The starting design is a nanobody that sits against a helix and a neighbouring strand of S-adenosylmethionine decarboxylase proenzyme from Aquificota. Every structure here, and every gain, loss or lack of change, is a computed estimate and not a measurement.

The target, which may be one domain of the protein: MAKTLGVHIVADFYGCDSEILKSADKMAEVFEGAVKHANLNKLSSYYHQFEPFGATGVVVISESHLSFHTWPEHGYVAIDVYTCGDHENAFKAFDYIVEKLKPEKIEKEVHFRGVVNEEEEVTFCASVG

The starting nanobody: QVQLVESGGGLVQPRGSLRLSCAASGFTYPIYSMSWYRQAPGKEREMVSTIYRKSGDTNYSDSVKGRFTISRDNAKNTVYLHMNSLKPEDTAVYYCNANTALLDPWGQGTQVTVSS

Modelled complex:
């Protein structure tokens, strides 16, 4: 039976509050909170504040990463959540971000990446509690 | 095909209790979590509570913490929202939602009215 190494959620959020999307600090609070809420193990992060507004950022986790890029003038943010640990944790992080940003519309795709055979010895990315 | 059906809404007095149910059917792909949302007239739909299928972990909005409890029965493919200490501001249509690998369907909703 085939097994997948990771899950990658990519999403387009429309109709978000532009004041949140303008600020790297506010977006950082959301993404740092998502990592903590989902019991993901943060390794590092970088957030960039655009002038006059807008932000892009990434959180590197032991299980892979989360990232975003905002277009506040359109109320839009592009988001990805990628984890090789327990797949449920990707959805926990995603749900947290949805609650904090309260988009009016979401377009989401879920990709299962790294299909491997059960007959082979495989080292998984460790789940971090 | 894929269907979520809410039930258990009704009229209740303040500080009363209700139990909502959401039965899921027709899913051929994994459900990762199920959630209750609510929408009062003239307001945006807001999250109330979420339960994760594998872990059983739960999450609640601040407005309902300590008063509402979400639970599940995986054998019946059903989630419940036990609502205690109800307030007039809890009056809303309550919707069930599933977060899945493919579609995130919604139920049609069940009305909860807390009289003054």
């Amino acid at each position: 039976m085939a097994k997948t190494l990771g899950v990658h959620i990519v999403a387009d959020f429309y109709g978000c509050d532009s004041e949140i999307l303008k600020s790297a600090d506010k977006m950082a609070e959301v993404f740092e909170g998502a990592v903590k809420h989902a019991n993901l193990n943060k390794l590092s992060s970088y957030y960039h504040q655009f002038e006059p507004f807008g932000a892009t950022g990434v959180v590197v986790i032991s299980e892979s990463h989360l990232s975003f890029h905002t277009w506040p003038e359109h109320g839009y943010v592009a988001i990805d959540v990628y984890t090789c640990g327990d797949h449920e944790n990707a959805f926990k992080a995603f749900d947290y971000i949805v609650e904090k940003l309260k988009p009016e519309k979401i377009e989401k795709e879920v990709h299962f990446r790294g299909v491997v055979n059960e007959e082979e010895e495989v080292t998984f990315c460790a789940s971090v509690g | 095909q894929v269907q979520l059906v809410e039930s258990g809404g009704g009229l209740v007095q303040p500080r009363g209790s209700l139990r909502l149910s959401c039965a899921a059917s027709g899913f051929t792909y994994p459900i990762y979590s199920m959630s209750w949302y609510r929408q009062a007239p003239g307001k945006e739909r807001e999250m109330v509570s979420t339960i994760y299928r594998k872990s059983g972990d739960t999450n609640y909005s601040d407005s309902v913490k300590g008063r509402f409890t979400i639970s599940r029965d995986n054998a019946k493919n059903t989630v419940y929202l036990h609502m205690n200490s109800l307030k007039p501001e809890d009056t809303a249509v309550y919707y069930c939602n599933a977060n899945t690998a493919l579609l995130d369907p919604w139920g049609q909703g069940t009305q909860v009215t807390v009289s003054s």

Numbering runs sequentially along each chain and follows no antibody scheme. In CDR1, the binder's Y32 rests against H87 and F91 of the target helix. In CDR2, Y52 lies across the target's E88, F91 and K92 and hydrogen-bonds to its D95. Nearby, the binder's K54 and D57 form salt bridges with the target's D86 and K92, respectively, while S55 hydrogen-bonds to the target's E88. CDR3 spans helix and strand: N99 contacts the target's F91 and K108, A101 meets its F112, and D104 pairs with its K108.

Each trial is built on and compared with the best design so far, called the reference.

## Trial 1: R53T and D57N

With R53T and D57N in CDR2, computed binding goes down. The binder's R53 only grazes the target's E88, whereas D57 forms a salt bridge with the target's K92 that neutral asparagine cannot keep. That loss is a plausible cause, but the variant has no reliable pose, and the two substitutions cannot be judged separately.

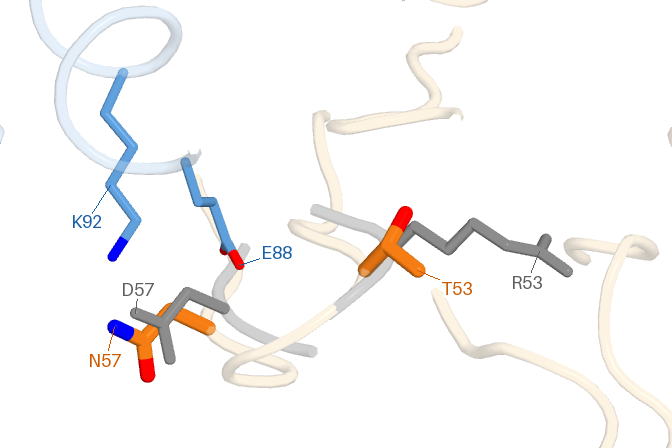
R53T and D57N near the target's E88 and K92, with old side chains in gray, new ones in orange and target residues in blue. Throughout, dashed lines are the polar contacts of just the one model drawn; the text goes by what most predictions agree on, which may be fewer bonds.

## Trial 2: Y32I and A101W

Combining Y32I in CDR1 with A101W in CDR3 gives a poorer predicted binder. Isoleucine lacks the flat ring that Y32 lays against the target's H87 and F91, and tryptophan may be too large for the spot alanine occupies beside the target's F112. Both explanations are guesses, since the variant cannot be placed with confidence.

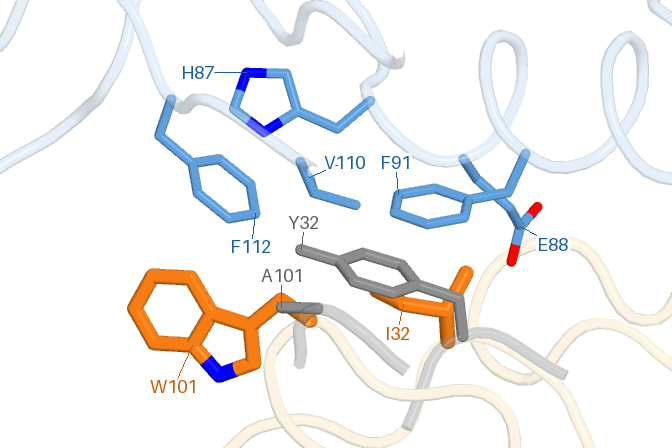
Y32I and A101W, with the target's H87, F91, V110 and F112.

## Trial 3: S33V and Y52D

S33V in CDR1 and Y52D in CDR2 together bring a predicted loss. The binder's S33 has little contact with the target's D95, but Y52 hydrogen-bonds to it and covers much of the adjoining helix. Aspartate removes the ring and would bring negative charge near the target's E88 and D95. This may be unfavorable, though no dependable pose emerges to show it.

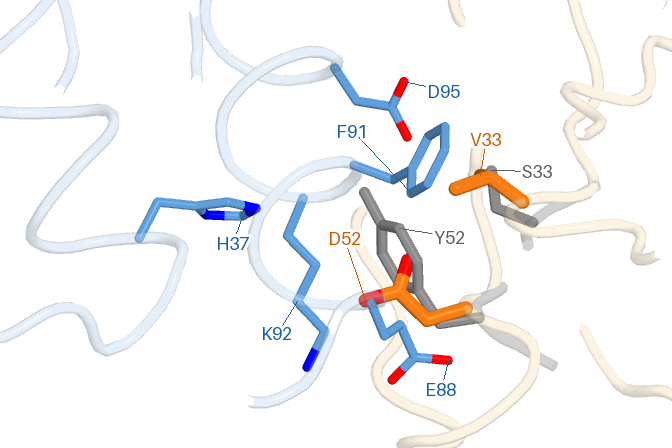
Y52D and S33V laid onto the reference pose, with the target's E88, F91, K92 and D95.

## Trial 4: K54Y and D57S

The CDR2 pair K54Y and D57S is predicted to be harmful. In the reference, these binder positions complement the charges of the target's D86 and K92. Neither tyrosine nor serine can form a salt bridge, which may be why the variant's placement becomes uncertain.

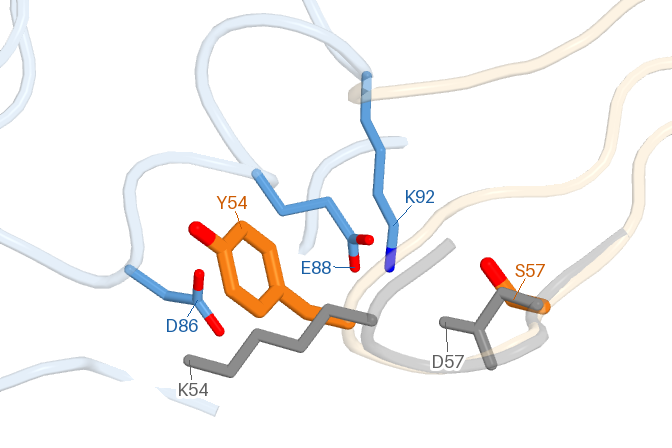
K54Y and D57S laid onto the reference pose, with the target's D86, E88 and K92.

## Trial 5: Y32V and Y52N

When Y32V and Y52N are made together, predicted binding is reduced. Both binder tyrosines lie against the target's F91, and their smaller replacements would probably leave this part of the helix poorly covered. The model again settles on no trustworthy arrangement, so the new contacts are unknown.

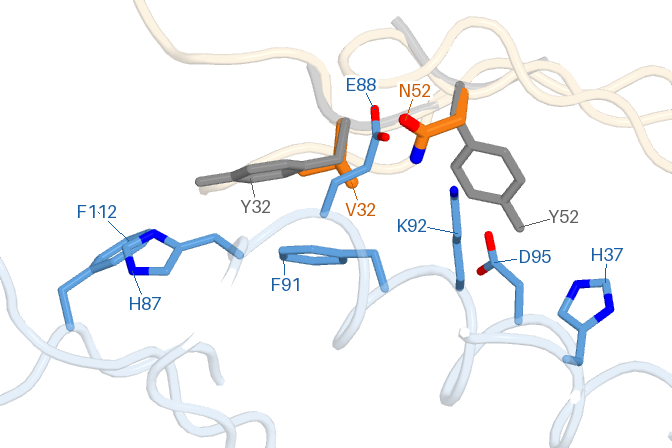
Y32V and Y52N laid onto the reference pose, with the target's H87, E88, F91, K92 and D95.

## Trial 6: N59W

N59W in CDR2 produces a large predicted gain. The binder's asparagine only brushes the target's H37, while tryptophan reaches the target's E99, farther along the main helix. Elsewhere, the binder's framework M47 gains contact with the target's V98, and A101 with its V110.

The large ring may help seat the nanobody over a broader surface, apparently outweighing a new like-charge approach between the binder's D57 and the target's E88. N59W is carried forward in the new reference.

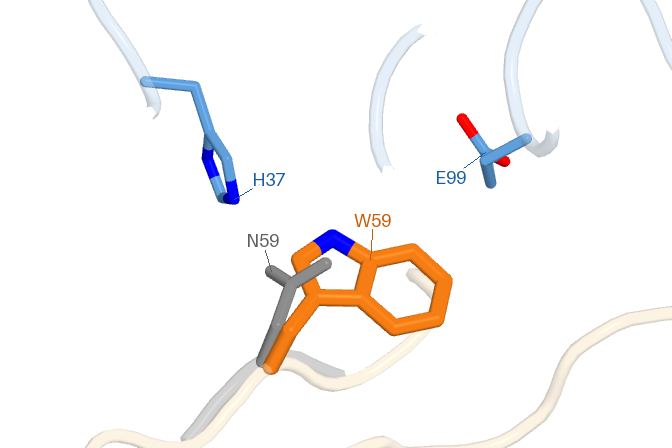
N59W, with the target's H37 and E99.

## Trial 7: T50R and N99R

Adding T50R in CDR2 and N99R in CDR3 makes a better predicted binder. T50 hardly reaches the target's D95, but R50 lies against it and forms a salt bridge. In the reference, the binder's N99 touches the target's F91 and hydrogen-bonds to its D95 and K108. R99 keeps F91, adds the target's F94 and also forms a salt bridge with D95.

Arginine seems suited to this patch because its long chain can lie along aromatic rings while its charged tip reaches an acid. The backbone of the binder's L102 gains a hydrogen bond to the target's K108, although the contacts with target V98, E99 and V110 gained in the previous trial disappear. The credit belongs to the pair, and both enter the reference.

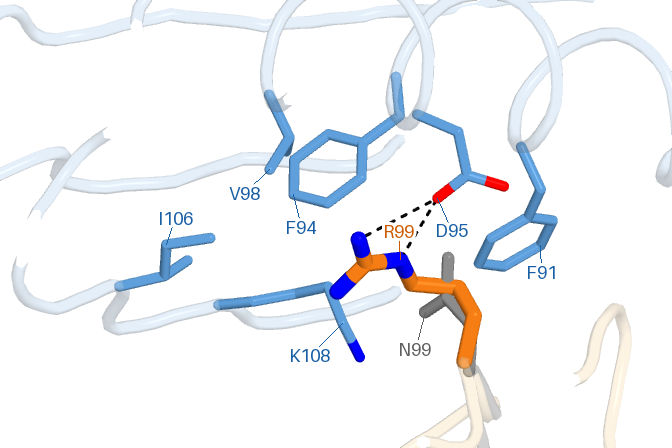
N99R, with the target's F91, F94, D95 and K108.

## Trial 8: W59N and L102I

With W59N, which restores the original residue, and L102I in CDR3, predicted binding is improved. The binder's W59, by now resting on the target's H37, gives way to an asparagine that scarcely meets it. I102 loses the backbone hydrogen bond that L102 makes to the target's K108, while the binder's A101 regains the target's V110.

These contacts do not readily explain the gain. Tryptophan may simply be dispensable once the arginines are present, which shows why an earlier gain is worth retesting. Both substitutions are kept in the reference.

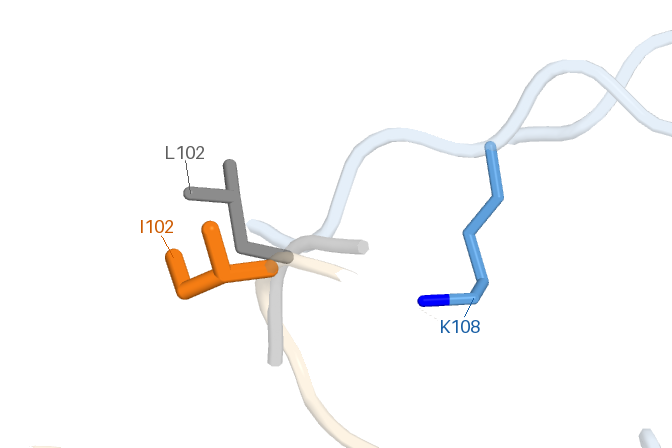
L102I, with the target's K108.

## Trial 9: S55Y

Computed binding goes down with S55Y in CDR2. The binder's serine hydrogen-bonds to the target's E88 through backbone and side chain. Tyrosine gives this up to lie against and hydrogen-bond to the target's D86, and the binder's K54 loses its close fit against that same aspartate. A small polar residue appears to suit this turn better than a ring that competes with its neighbour.

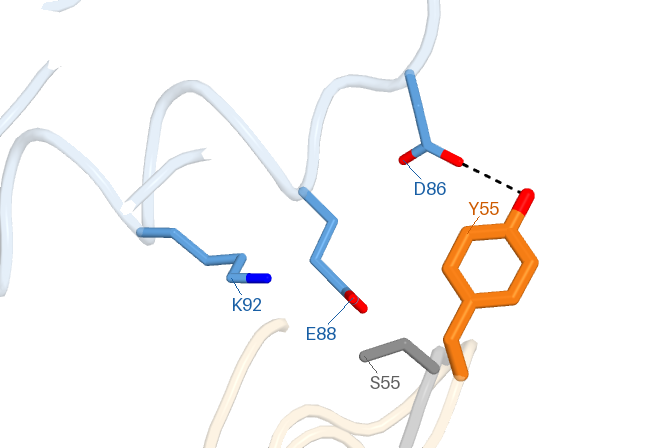
S55Y, with the target's D86, E88 and K92.

## Trial 10: Y32V and Y52W

Y32V together with Y52W gives a much poorer predicted binder. V32 still touches the target's F91 and adds its E88. W52 keeps the target's E88 and K92 and adds F91, but lacks the tyrosine's hydrogen bond to D95.

The pose shifts. The binder's R53 gains a backbone hydrogen bond to the target's E88, but R50 fits less closely against D95, and framework Y37 and M47 lose contacts they make with the target's E99 in the reference. Extra local contact apparently cannot make up for disturbing the wider interface.

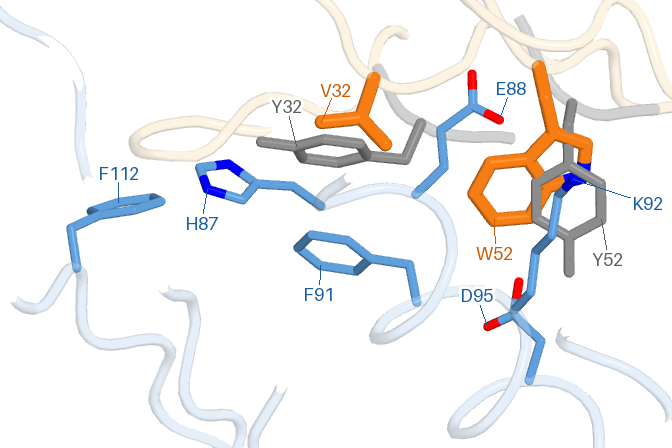
Y52W and Y32V, with the target's E88, F91, K92 and D95.

## Trial 11: R99G

R99G in CDR3 is a predicted loss. The binder's arginine covers the target's F91 and F94 and pairs with its D95, whereas glycine makes no lasting contact. Because this substitution is made alone, it supports a real contribution from the arginine in the model, although glycine may also loosen the loop.

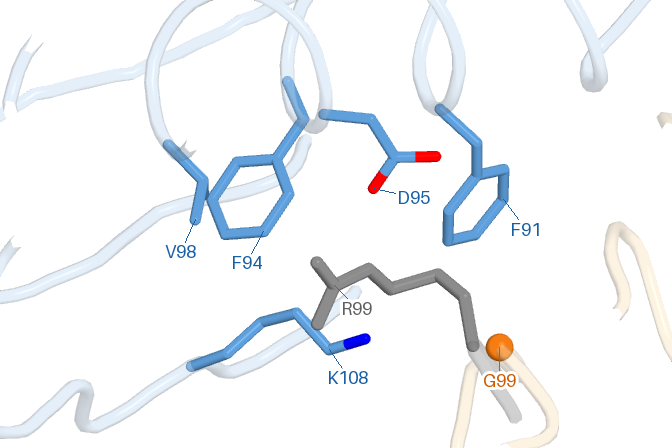
R99G, with the target's F91, F94 and D95.

## Trial 12: Y32F and R53Y

Y32F and R53Y leave predicted binding essentially unchanged. Phenylalanine meets the target's F91 just as tyrosine does, and Y53, like R53, only skims the target's E88. The binder's Y52 picks up contact with F91 as well. The hydroxyl at binder position 32 and the charge at 53 therefore look dispensable, at least together. The reference stays as it is.

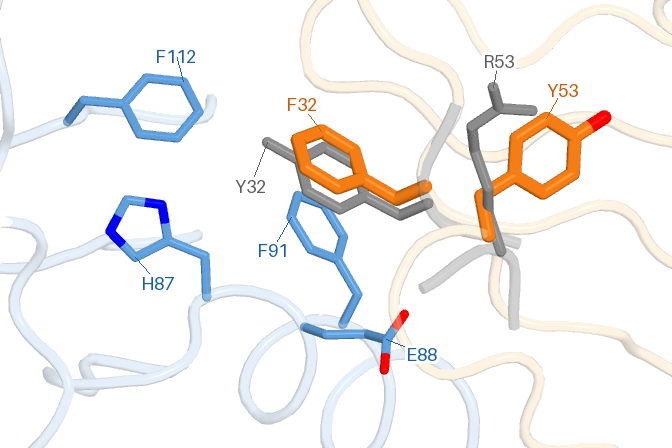
Y32F and R53Y, with the target's H87, E88 and F91.

## Trial 13: A101G

A101G in CDR3 is predicted to be harmful. The binder's alanine fits its methyl group against the target's V110 and F112, and glycine keeps only faint contact there. The binder's Y32 gains contacts with the target's H87, E88 and F112, but Y37, M47 and R50 lose interactions with the target's E99. This small hydrophobic anchor may help hold the whole nanobody in position.

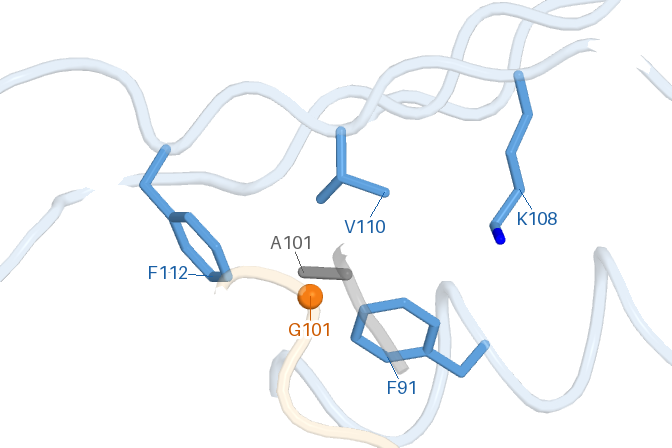
A101G, with the target's F91, V110 and F112.

## Trial 14: Y52V and T100L

Predicted binding is sharply reduced by Y52V in CDR2 and T100L in CDR3. Valine cannot reproduce the tyrosine's reach across the target's E88 and K92 or its hydrogen bond to D95. The binder's T100 bonds to the target's K108 through its backbone, so leucine could disturb that bond only indirectly. With no credible pose for the variant, the cause stays open.

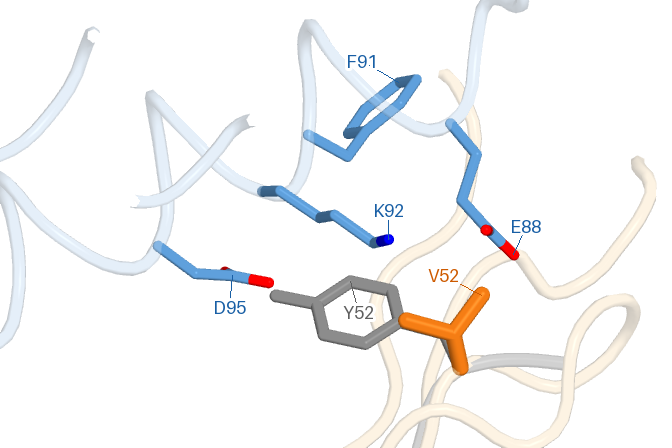
Y52V laid onto the reference pose, with the target's E88, F91, K92 and D95.

## Trial 15: Y32F and T100F

Pairing Y32F with T100F brings a large predicted loss. F32 keeps the target's F91 and adds its H87 and F112, but F100 has no stable contact, and the backbone hydrogen bond to the target's K108 is gone. The binder's R99 leaves the target's F94 and approaches the like-charged K108. The binder's A101 and Y37 also lose their links to target V110 and E99, though S55 gains a hydrogen bond to target K92.

Since Y32F is tolerated alongside R53Y, suspicion falls on the bulky F100 rearranging CDR3, but neither substitution is tested alone.

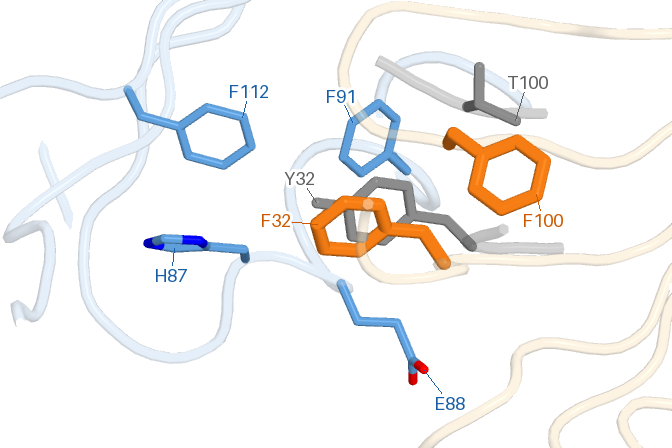
Y32F and T100F, with the target's H87, F91 and F112.

## Trial 16: R99S

With R99S, computed binding goes down. Serine only grazes the target's F91 and K108, losing the arginine's contact with F94 and its salt bridge with D95. The binder's Y32 gains the target's H87, while Y37 loses its hydrogen bond to the target's E99. Serine and glycine both fall short, which suggests that arginine's length and charge matter more here than loop flexibility.

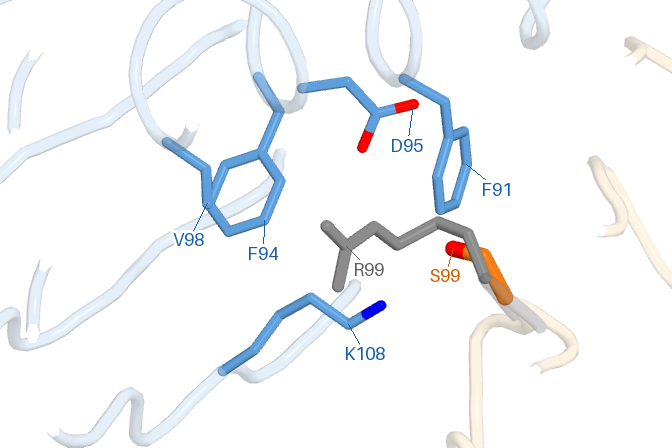
R99S, with the target's F91, F94, D95 and K108.

## The final design

The best design is the reference established in trial 8, carrying T50R, N99R and L102I. It is a far better predicted binder than the start, and its interface is modelled with confidence.

Its sequence: QVQLVESGGGLVQPRGSLRLSCAASGFTYPIYSMSWYRQAPGKEREMVSRIYRKSGDTNYSDSVKGRFTISRDNAKNTVYLHMNSLKPEDTAVYYCNARTAILDPWGQGTQVTVSS

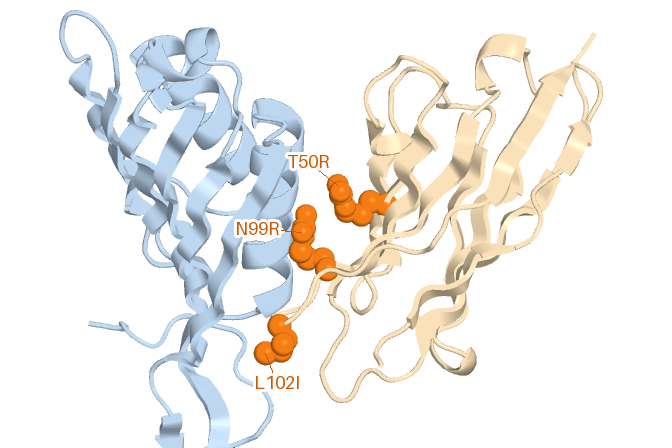
The whole final complex, with the target in pale blue, the binder in pale orange and the side chains that differ from the start as orange spheres.

The predictions favor a binder that surrounds the target's D95 with positive charge and hydrogen-bond donors, here R50, R99, S33 and Y52. Binder position 99 does best with a long, basic side chain that also covers the target's F91 and F94. An aromatic ring at binder position 32 suits F91, and every variant replacing Y52 fares worse, though always alongside another substitution.

At one end of the helix, the favored arrangement pairs binder K54 with target D86, a small S55 with target E88, and D57 with target K92. At the other, the binder's Y37, M47 and R50 engage the target's E99. Along the target strand, the models favor alanine at binder position 101 against V110 and F112, with the T100 backbone and D104 holding K108.

The predictions argue against removing the CDR2 salt bridges, shrinking binder positions 99 or 101, or placing a large ring at 55, and more tentatively against bulk at 100 or 101. A new local contact is a poor trade when it costs the binder its hold on the rest of the helix.